Researcher: The target is a TtsA-like glycoside hydrolase family 108 domain-containing protein from Pseudomonadota.

Target sequence: MSKIFKTALQRVLKHEGGYVNDPRDTGGETNFGITKTTARSYGYTGSMKDIPMDVVERIYKAMFWDAMSCDNFHFAVGFQLFDAAVNHGLLNARRILQRAVSVKDDGVIGPVSLAAIRAQPIFSLINLFNSERIAFYTRIPNFNIYGKGWMNRMSENLRYVAEDMA

Starting minibinder: MRRLSRARLREIFGGFQEISAVAVAYGFERYGIAVTRENARRFLRVYRDNVEDFAEMVADPDSPAARRLFERFLRR

The two are predicted to dock like this:
């Protein structure tokens, strides 16, 4: 597991809640933002309370980091894509990226999308991506209730851009 | 829509990303579906079968895709 991915995961996990269990619904157990059902689908059959960190790392890498091909980008870009996938889901993260580069936002990152992404200077790409993420958040009903938390996350992500581009 | 805390939202909608949970809770209220862990878990099945409609519902909870998802939920 690369040091770069572990850095990205630590940033994301600090926003995730700890172990949650409802005695009335053991199928709803979660830890590190991972449900029992998801952990089972990735081959983990042990206790959710005691889920090992190496299992958590493998799940997040497979489910989000690799699914967004984050290793194919400069880390400053890759982390933003990873964080967006964790927050918005894979399809919407891909659509946000497509909007950022002004191509059809069909959620399929094919050769046309990749060419448009690669044509952007990294600084422009990150700012356009985060602009589209903010726009996405503002269209969600109940922004007045949840939006402060979402904007604090975006503020922190902008600080990460400064760090990652240094 | 009722004002659920982030902690309460996480309790009810385990298995959803937070933005998805907000969109589903909005739709539940709009379609007269009780905001409960059992209904949220049942909605995960609708999500798994309709990933593209779900992504569109999250982006626009008033879309035709959202209507299709909630109609499927109510018919099951």
């Amino acid at each position: 597991m690369s040091k770069i991915f572990k850095t990205a995961l630590q940033r994301v996990l600090k926003h995730e809640g700890g172990y949650v269990n409802d005695p009335r619904d053991t199928g709803g157990e979660t830890n590190f933002g991972i449900t029992k059902t998801t952990a089972r689908s990735y081959g983990y059959t042990g206790s959710m309370k005691d889920i090992p960190m190496d299992v958590v790392e493998r799940i997040y890498k497979a489910m989000f980091w690799d699914a967004m091909s984050c290793d194919n980008f400069h880390f400053a870009v890759g982390f933003q894509l990873f964080d967006a996938a964790v927050n918005h889901g894979l399809l919407n993260a891909r659509r946000i990226l497509q909007r950022a580069v002004s191509v059809k936002d069909d959620g399929v990152i094919g050769p046309v999308s990749l060419a448009a992404i690669r044509a952007q200077p990294i600084f422009s790409l990150i700012n356009l991506f985060n602009s589209e993420r903010i726009a996405f958040y503002t269209r969600i009903p109940n922004f007045n209730i949840y939006g402060k938390g979402w904007m604090n996350r975006m503020s922190e992500n902008l600080r990460y851009v400064a760090e990652d581009m240094a | 829509m009722r004002r659920l805390s982030r902690a309460r939202l996480r309790e009810i909608f385990g298995g959803f990303q937070e933005i998805s949970a907000v969109a589903v809770a909005y739709g539940f209220e709009r379609y007269g579906i009780a905001v409960t862990r059992e209904n949220a878990r049942r909605f995960l099945r609708v999500y798994r079968d309709n990933v593209e409609d779900f992504a569109e519902m999250v982006a626009d909870p008033d879309s035709p895709a959202a209507r299709r998802l909630f109609e499927r939920f109510l018919r099951r």

Modeller: All structures and binding outcomes here are predicted rather than measured.

Researcher: Is changing the binder's Ala55 to Lys tolerated without loss of affinity?

Modeller: No, predicted affinity falls sharply. Ala55, in helix 4, rests against the target's Leu91, and its backbone hydrogen-bonds to Asn92. The mutant has no reliable docked structure, perhaps because long, charged lysine cannot fit there.

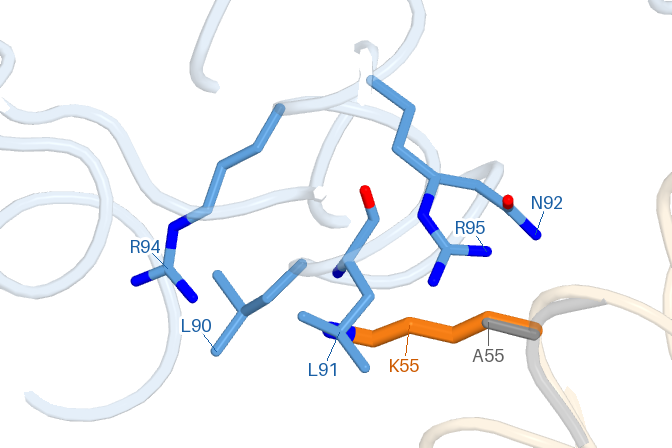
Ala55 to Lys overlaid on the earlier pose near Leu91 and Asn92, with the old side chain gray, the new orange and target residues blue. The close-ups each come from a single predicted structure, whose polar contacts are dashed; a bond that most other predictions lack is treated as absent in the text.

Researcher: Is a mutant with Arg10 to Gly, Glu18 to Gln and Tyr26 to Glu worth pursuing?

Modeller: No, it is predicted to bind far worse. Arg10 only grazes the target, but in helix 2, Glu18 hydrogen-bonds to the target's Trp150 and Tyr26 lies against Pro141. No credible pose emerges, and any of the changes could be responsible.

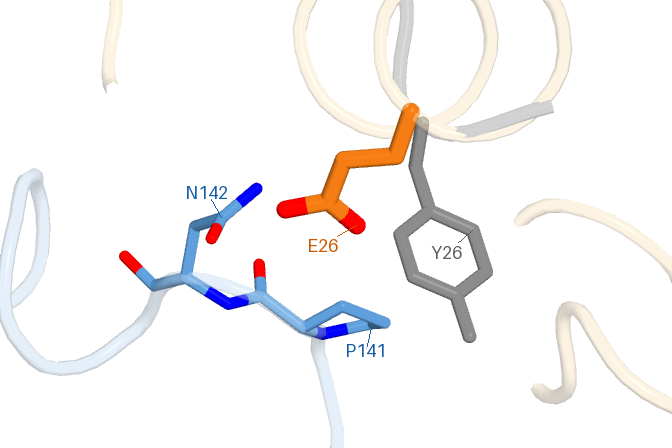
Tyr26 to Glu overlaid on the earlier pose beside Pro141 and Asn142.

Researcher: Might Glu18 to Asp with Val22 to Ala bind more poorly?

Modeller: No, predicted binding is similar. The shorter Asp18 loses the bond to the target's Trp150. Ala22 still meets Tyr146 and Trp150 and adds a backbone hydrogen bond to Asn142, which may compensate. We stay with the starting design.

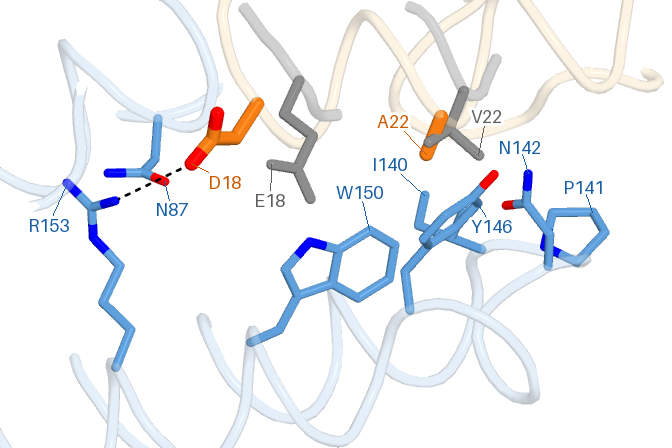
Glu18 to Asp and Val22 to Ala near Asn87, Asn142, Tyr146 and Trp150.

Researcher: What happens when the binder carries Arg6 to Ile?

Modeller: Predicted binding improves, making this the working design. Both side chains, in helix 1, contact the target's Tyr146, but compact, nonpolar isoleucine plausibly suits the ring better. Elsewhere, binder Gln17 gains contact with His88 and Gly89, while Arg3 leaves Ile145.

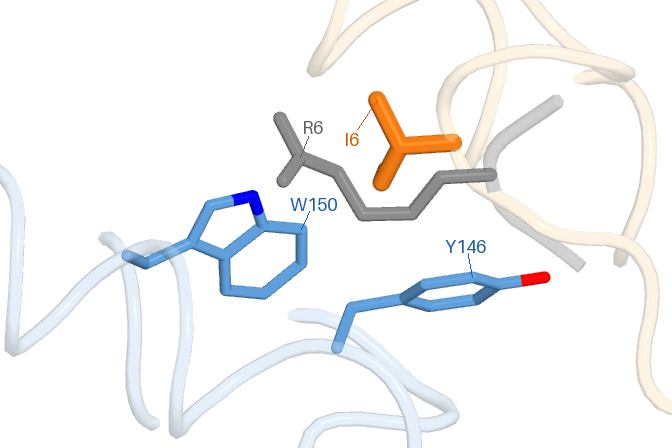
Arg6 to Ile beside Tyr146 and Trp150.

Researcher: If we introduce Ile6 to Phe, should we expect improvement?

Modeller: No, expect a steep decline. Isoleucine sits against the target's Tyr146, whereas phenylalanine yields no dependable pose. Since flexible arginine also fits, the rigid ring's shape may be the problem.

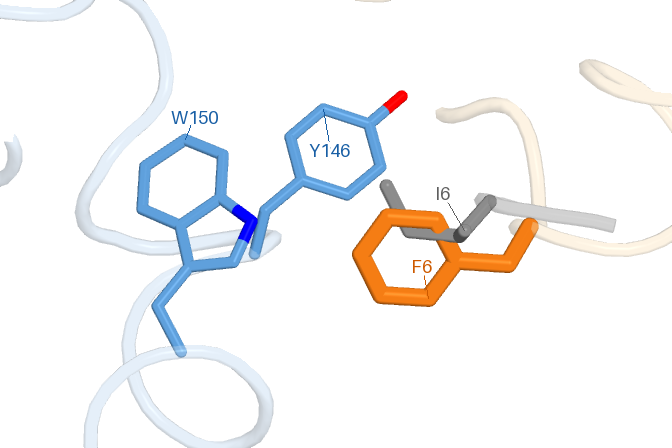
Ile6 to Phe near Tyr146 and Trp150.

Researcher: Would you keep or drop Ala55 to Lys with Glu56 to Arg?

Modeller: Drop it; predicted binding suffers badly, with no convincing pose. Arg56 would replace a salt bridge to the target's Arg95 with like charges. However, Lys55 alone was already damaging, so the reversal's own cost is unknown.

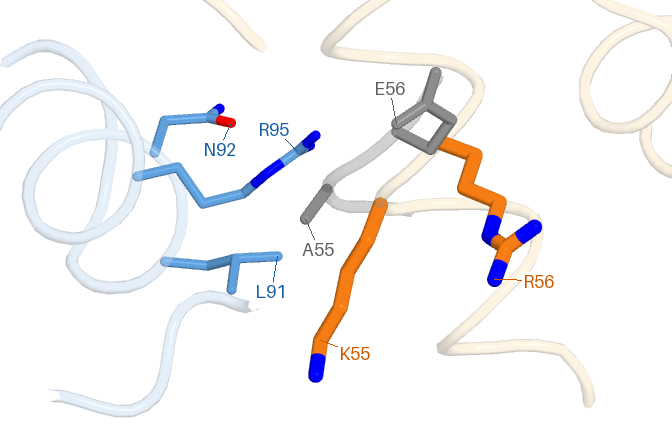
Ala55 to Lys and Glu56 to Arg near Leu91, Asn92 and Arg95.

Researcher: Are Ile19 to Gln and Arg41 to Asp tolerated together?

Modeller: No, predicted affinity drops. Ile19, in helix 2, nestles among the target's Asn87, His88, Tyr137, Ile140 and Trp150. Glutamine adds a hydrogen bond to Asn87 but loses Ile140. In helix 3, Asp41 forfeits the salt bridge to the target's Asp25. Either loss could matter.

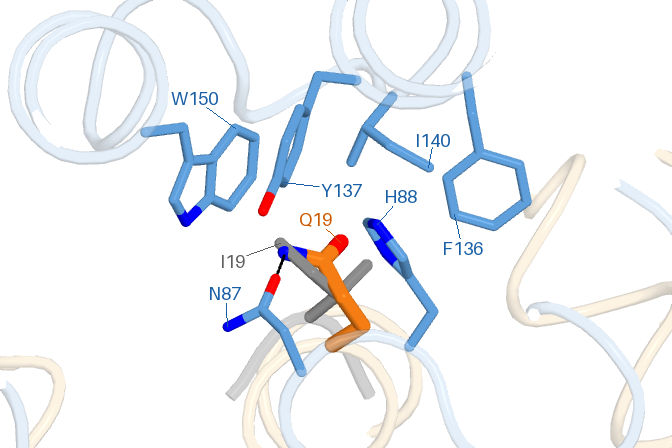
Ile19 to Gln among Asn87, His88, Tyr137, Ile140 and Trp150.

Researcher: Is the mutant with Gly14 to Pro, Gln17 to Asn and Pro61 to Gln worth pursuing?

Modeller: Yes, it is predicted to bind far better and becomes the working design. All three lie in loops. Gly14 only brushed the target, whereas Pro14 settles against Gly28 and may stiffen its loop. Asn17 keeps glutamine's contacts and adds a hydrogen bond to the target's His88 backbone. Gln61 touches Pro141, as proline did. The credit cannot be divided.

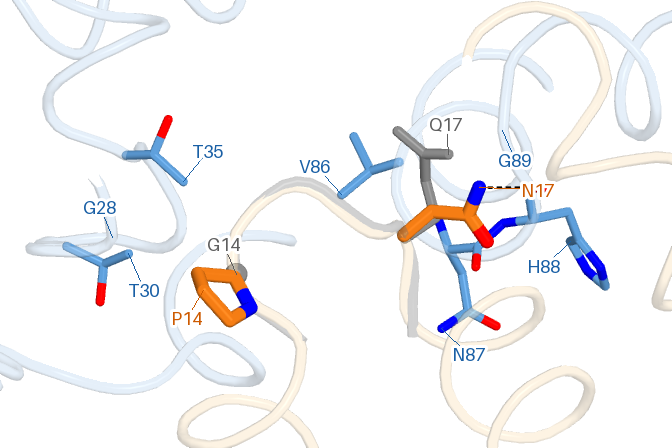
Gly14 to Pro and Gln17 to Asn near Gly28, Asn87, His88 and Gly89.

Researcher: Might Ser5 to Ala, Arg41 to Pro and Gln61 to Val weaken binding?

Modeller: Yes, much poorer binding is expected, and no trustworthy pose appears. Ser5 only skims the target's Tyr146, and Gln61 touches Pro141. Pro41 removes the charge that pairs with Asp25 and could distort helix 3, making it a plausible but unproven cause.

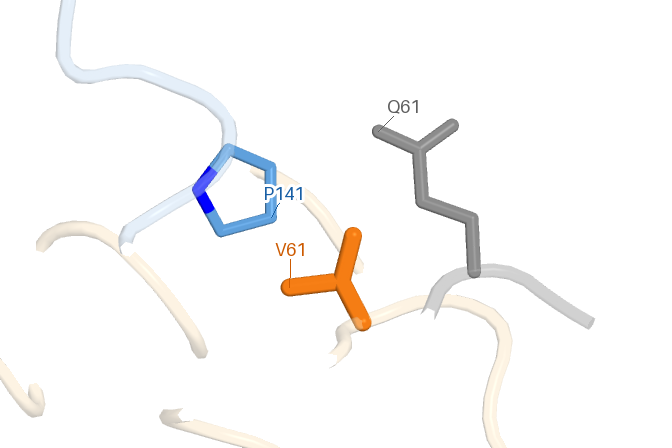
Gln61 to Val overlaid on the earlier pose beside Pro141.

Researcher: What happens with Ala55 to Val and Val58 to Leu?

Modeller: Predicted binding deteriorates greatly. In the working design, these residues touch the target's Phe136 and Pro141, respectively. Val55 instead meets Leu91 and Arg95, Leu58 makes only glancing contacts, and binder Pro14 leaves Gly28. Extra bulk on helix 4 may shift the whole binder.

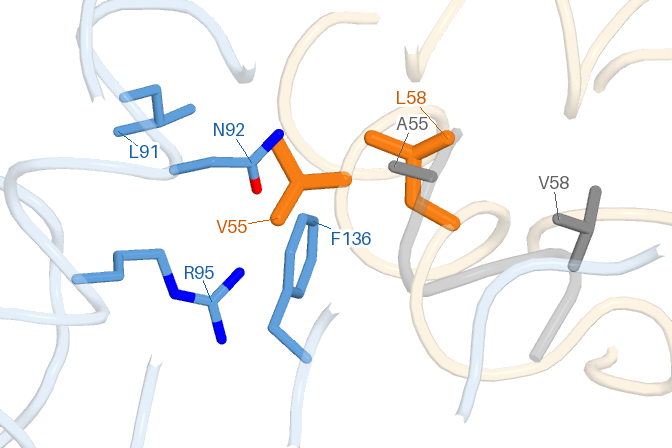
Ala55 to Val and Val58 to Leu near Leu91, Arg95 and Phe136, with the old binder overlaid on the new pose.

Researcher: Should we expect improvement from Ile19 to Ala with Glu52 to Asp?

Modeller: No, expect a large decline. Ala19 keeps the backbone hydrogen bond to the target's Asn87 but loses isoleucine's packing. Glu52, in helix 4, hydrogen-bonds to the target's backbone from Leu90 to Asn92, while Asp52 scarcely reaches Leu91. Both replacements may simply be too short.

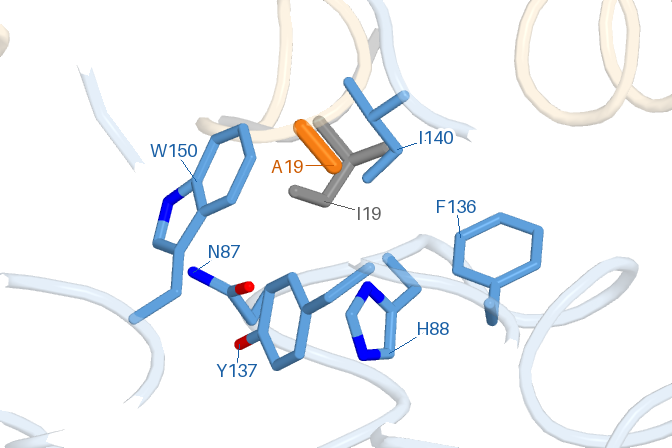
Ile19 to Ala among Asn87, His88, Tyr137, Ile140 and Trp150.

Researcher: Would you keep Glu11 to Lys, Arg41 to Gln and Val58 to Ile?

Modeller: Drop them; predicted binding suffers severely. Lys11 loosens helix 1's contact with the target's Val20, neutral Gln41 loses the Asp25 salt bridge, and Ile58 trades Pro141 for Phe136. Every mutant lacking Arg41 has fared worse, though each carries other changes.

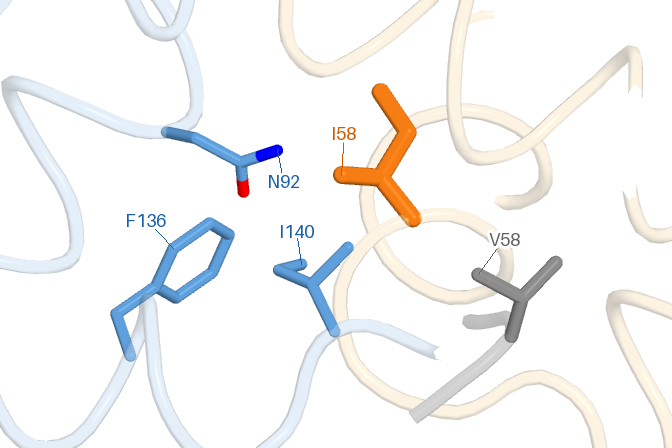
Val58 to Ile near Asn92, Phe136 and Ile140, with the old binder overlaid on the new pose.

Researcher: Is Leu9 to Ser with Ile19 to Phe tolerated?

Modeller: No, predicted affinity drops heavily, without a reliable pose. Small, polar serine replaces a helix 1 leucine that leans on the target's Tyr146, while phenylalanine may overfill the site between His88 and Trp150.

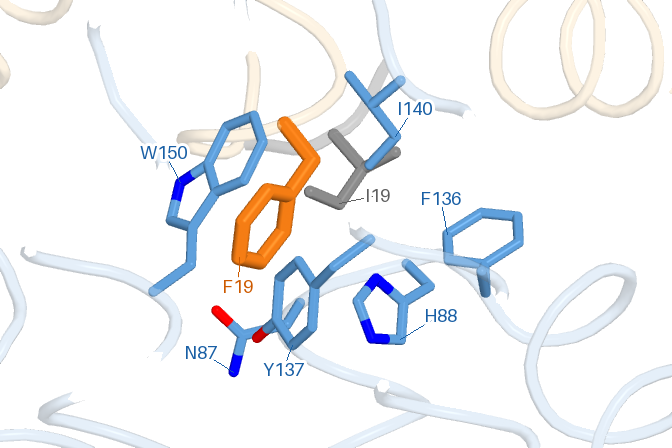
Ile19 to Phe among His88, Tyr137, Ile140 and Trp150.

Researcher: Is Leu9 to Val worth pursuing?

Modeller: No, it is predicted to bind much worse. Valine hardly reaches the target's Tyr146, and binder Asn17 loses its hydrogen bond to His88. Valine is still nonpolar, so leucine's length seems important.

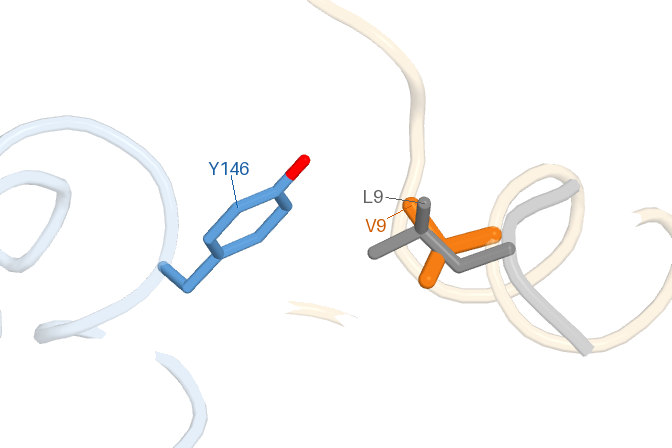
Leu9 to Val beside Tyr146.

Researcher: Might Glu18 to Thr, Tyr26 to Met and Glu56 to Tyr bind more poorly?

Modeller: Yes, far poorer binding is expected. In the working design, Glu18 hydrogen-bonds to the target's Asn87 and Trp150, Tyr26 covers Pro141 and Asn142, and Glu56 pairs with Arg99 and Arg139. Tyrosine cannot form those salt bridges, but without a credible pose no single change can be blamed.

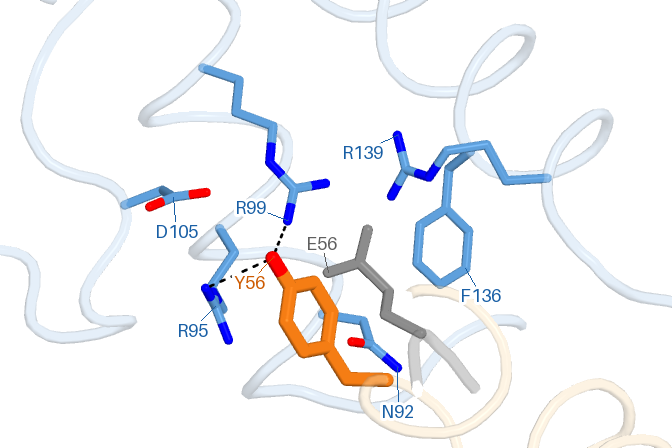
Glu56 to Tyr near Arg95, Arg99, Phe136 and Arg139.

Researcher: What happens with Ile19 to Pro and Ala59 to Gly?

Modeller: Predicted binding improves, giving a new working design. Pro19 still packs against the target's Asn87, Ile140 and Trp150, but loses His88, Tyr137 and the backbone hydrogen bond. Gly59, in helix 4, largely releases Arg139. Meanwhile, binder Val22 reaches Ile140, Ala23 reaches Pro141 and Val58 reaches Phe136. Proline may steady the start of helix 2, or glycine may allow closer seating; their effects aren't separated.

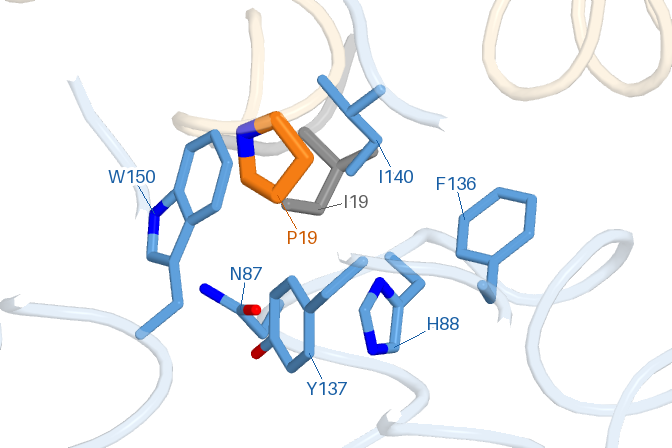
Ile19 to Pro among Asn87, Ile140 and Trp150.

Researcher: Which design is best overall?

Modeller: That one, predicted to bind far better than the start. It carries Arg6 to Ile, Gly14 to Pro, Gln17 to Asn, Ile19 to Pro, Ala59 to Gly and Pro61 to Gln.

Final sequence: MRRLSIARLREIFPGFNEPSAVAVAYGFERYGIAVTRENARRFLRVYRDNVEDFAEMVGDQDSPAARRLFERFLRR

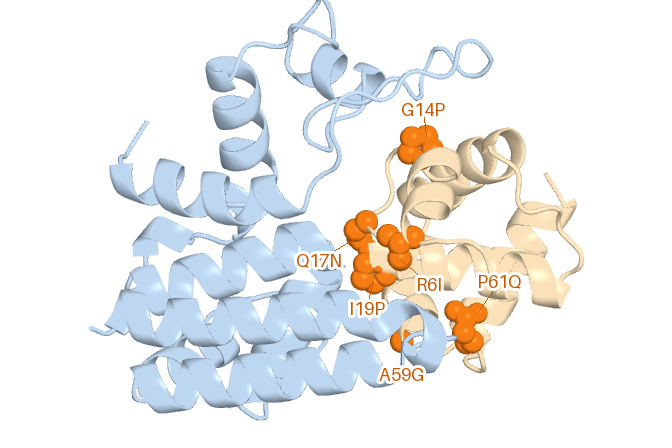
The final complex, with the target pale blue, the binder pale orange and changed side chains as orange spheres.

Researcher: What does this target want from a binder?

Modeller: The predictions favor well-fitted nonpolar side chains: Ile6 and Leu9 against the target's Tyr146, and Pro19 and Val22 against Ile140 and Trp150. Binder Ala55 should stay small beside Leu91, with Val58 against Phe136 and Tyr26 against Pro141. In the loop, they favor Pro14 by the target's Gly28 and Asn17 by Asn87 and His88.

Around that packing, they favor complementary charges, with binder Arg37 and Arg41 facing Asp22 and Asp25, and Glu56 facing Arg95, plus glutamate's reach at position 52.

The clearest things to avoid are phenylalanine at binder position 6, shortening Leu9 and lysine at 55. Less certainly, because these changes came in combinations, avoid extra bulk at 58, alanine, glutamine or phenylalanine at 19, and losing the charges at 41 and 56.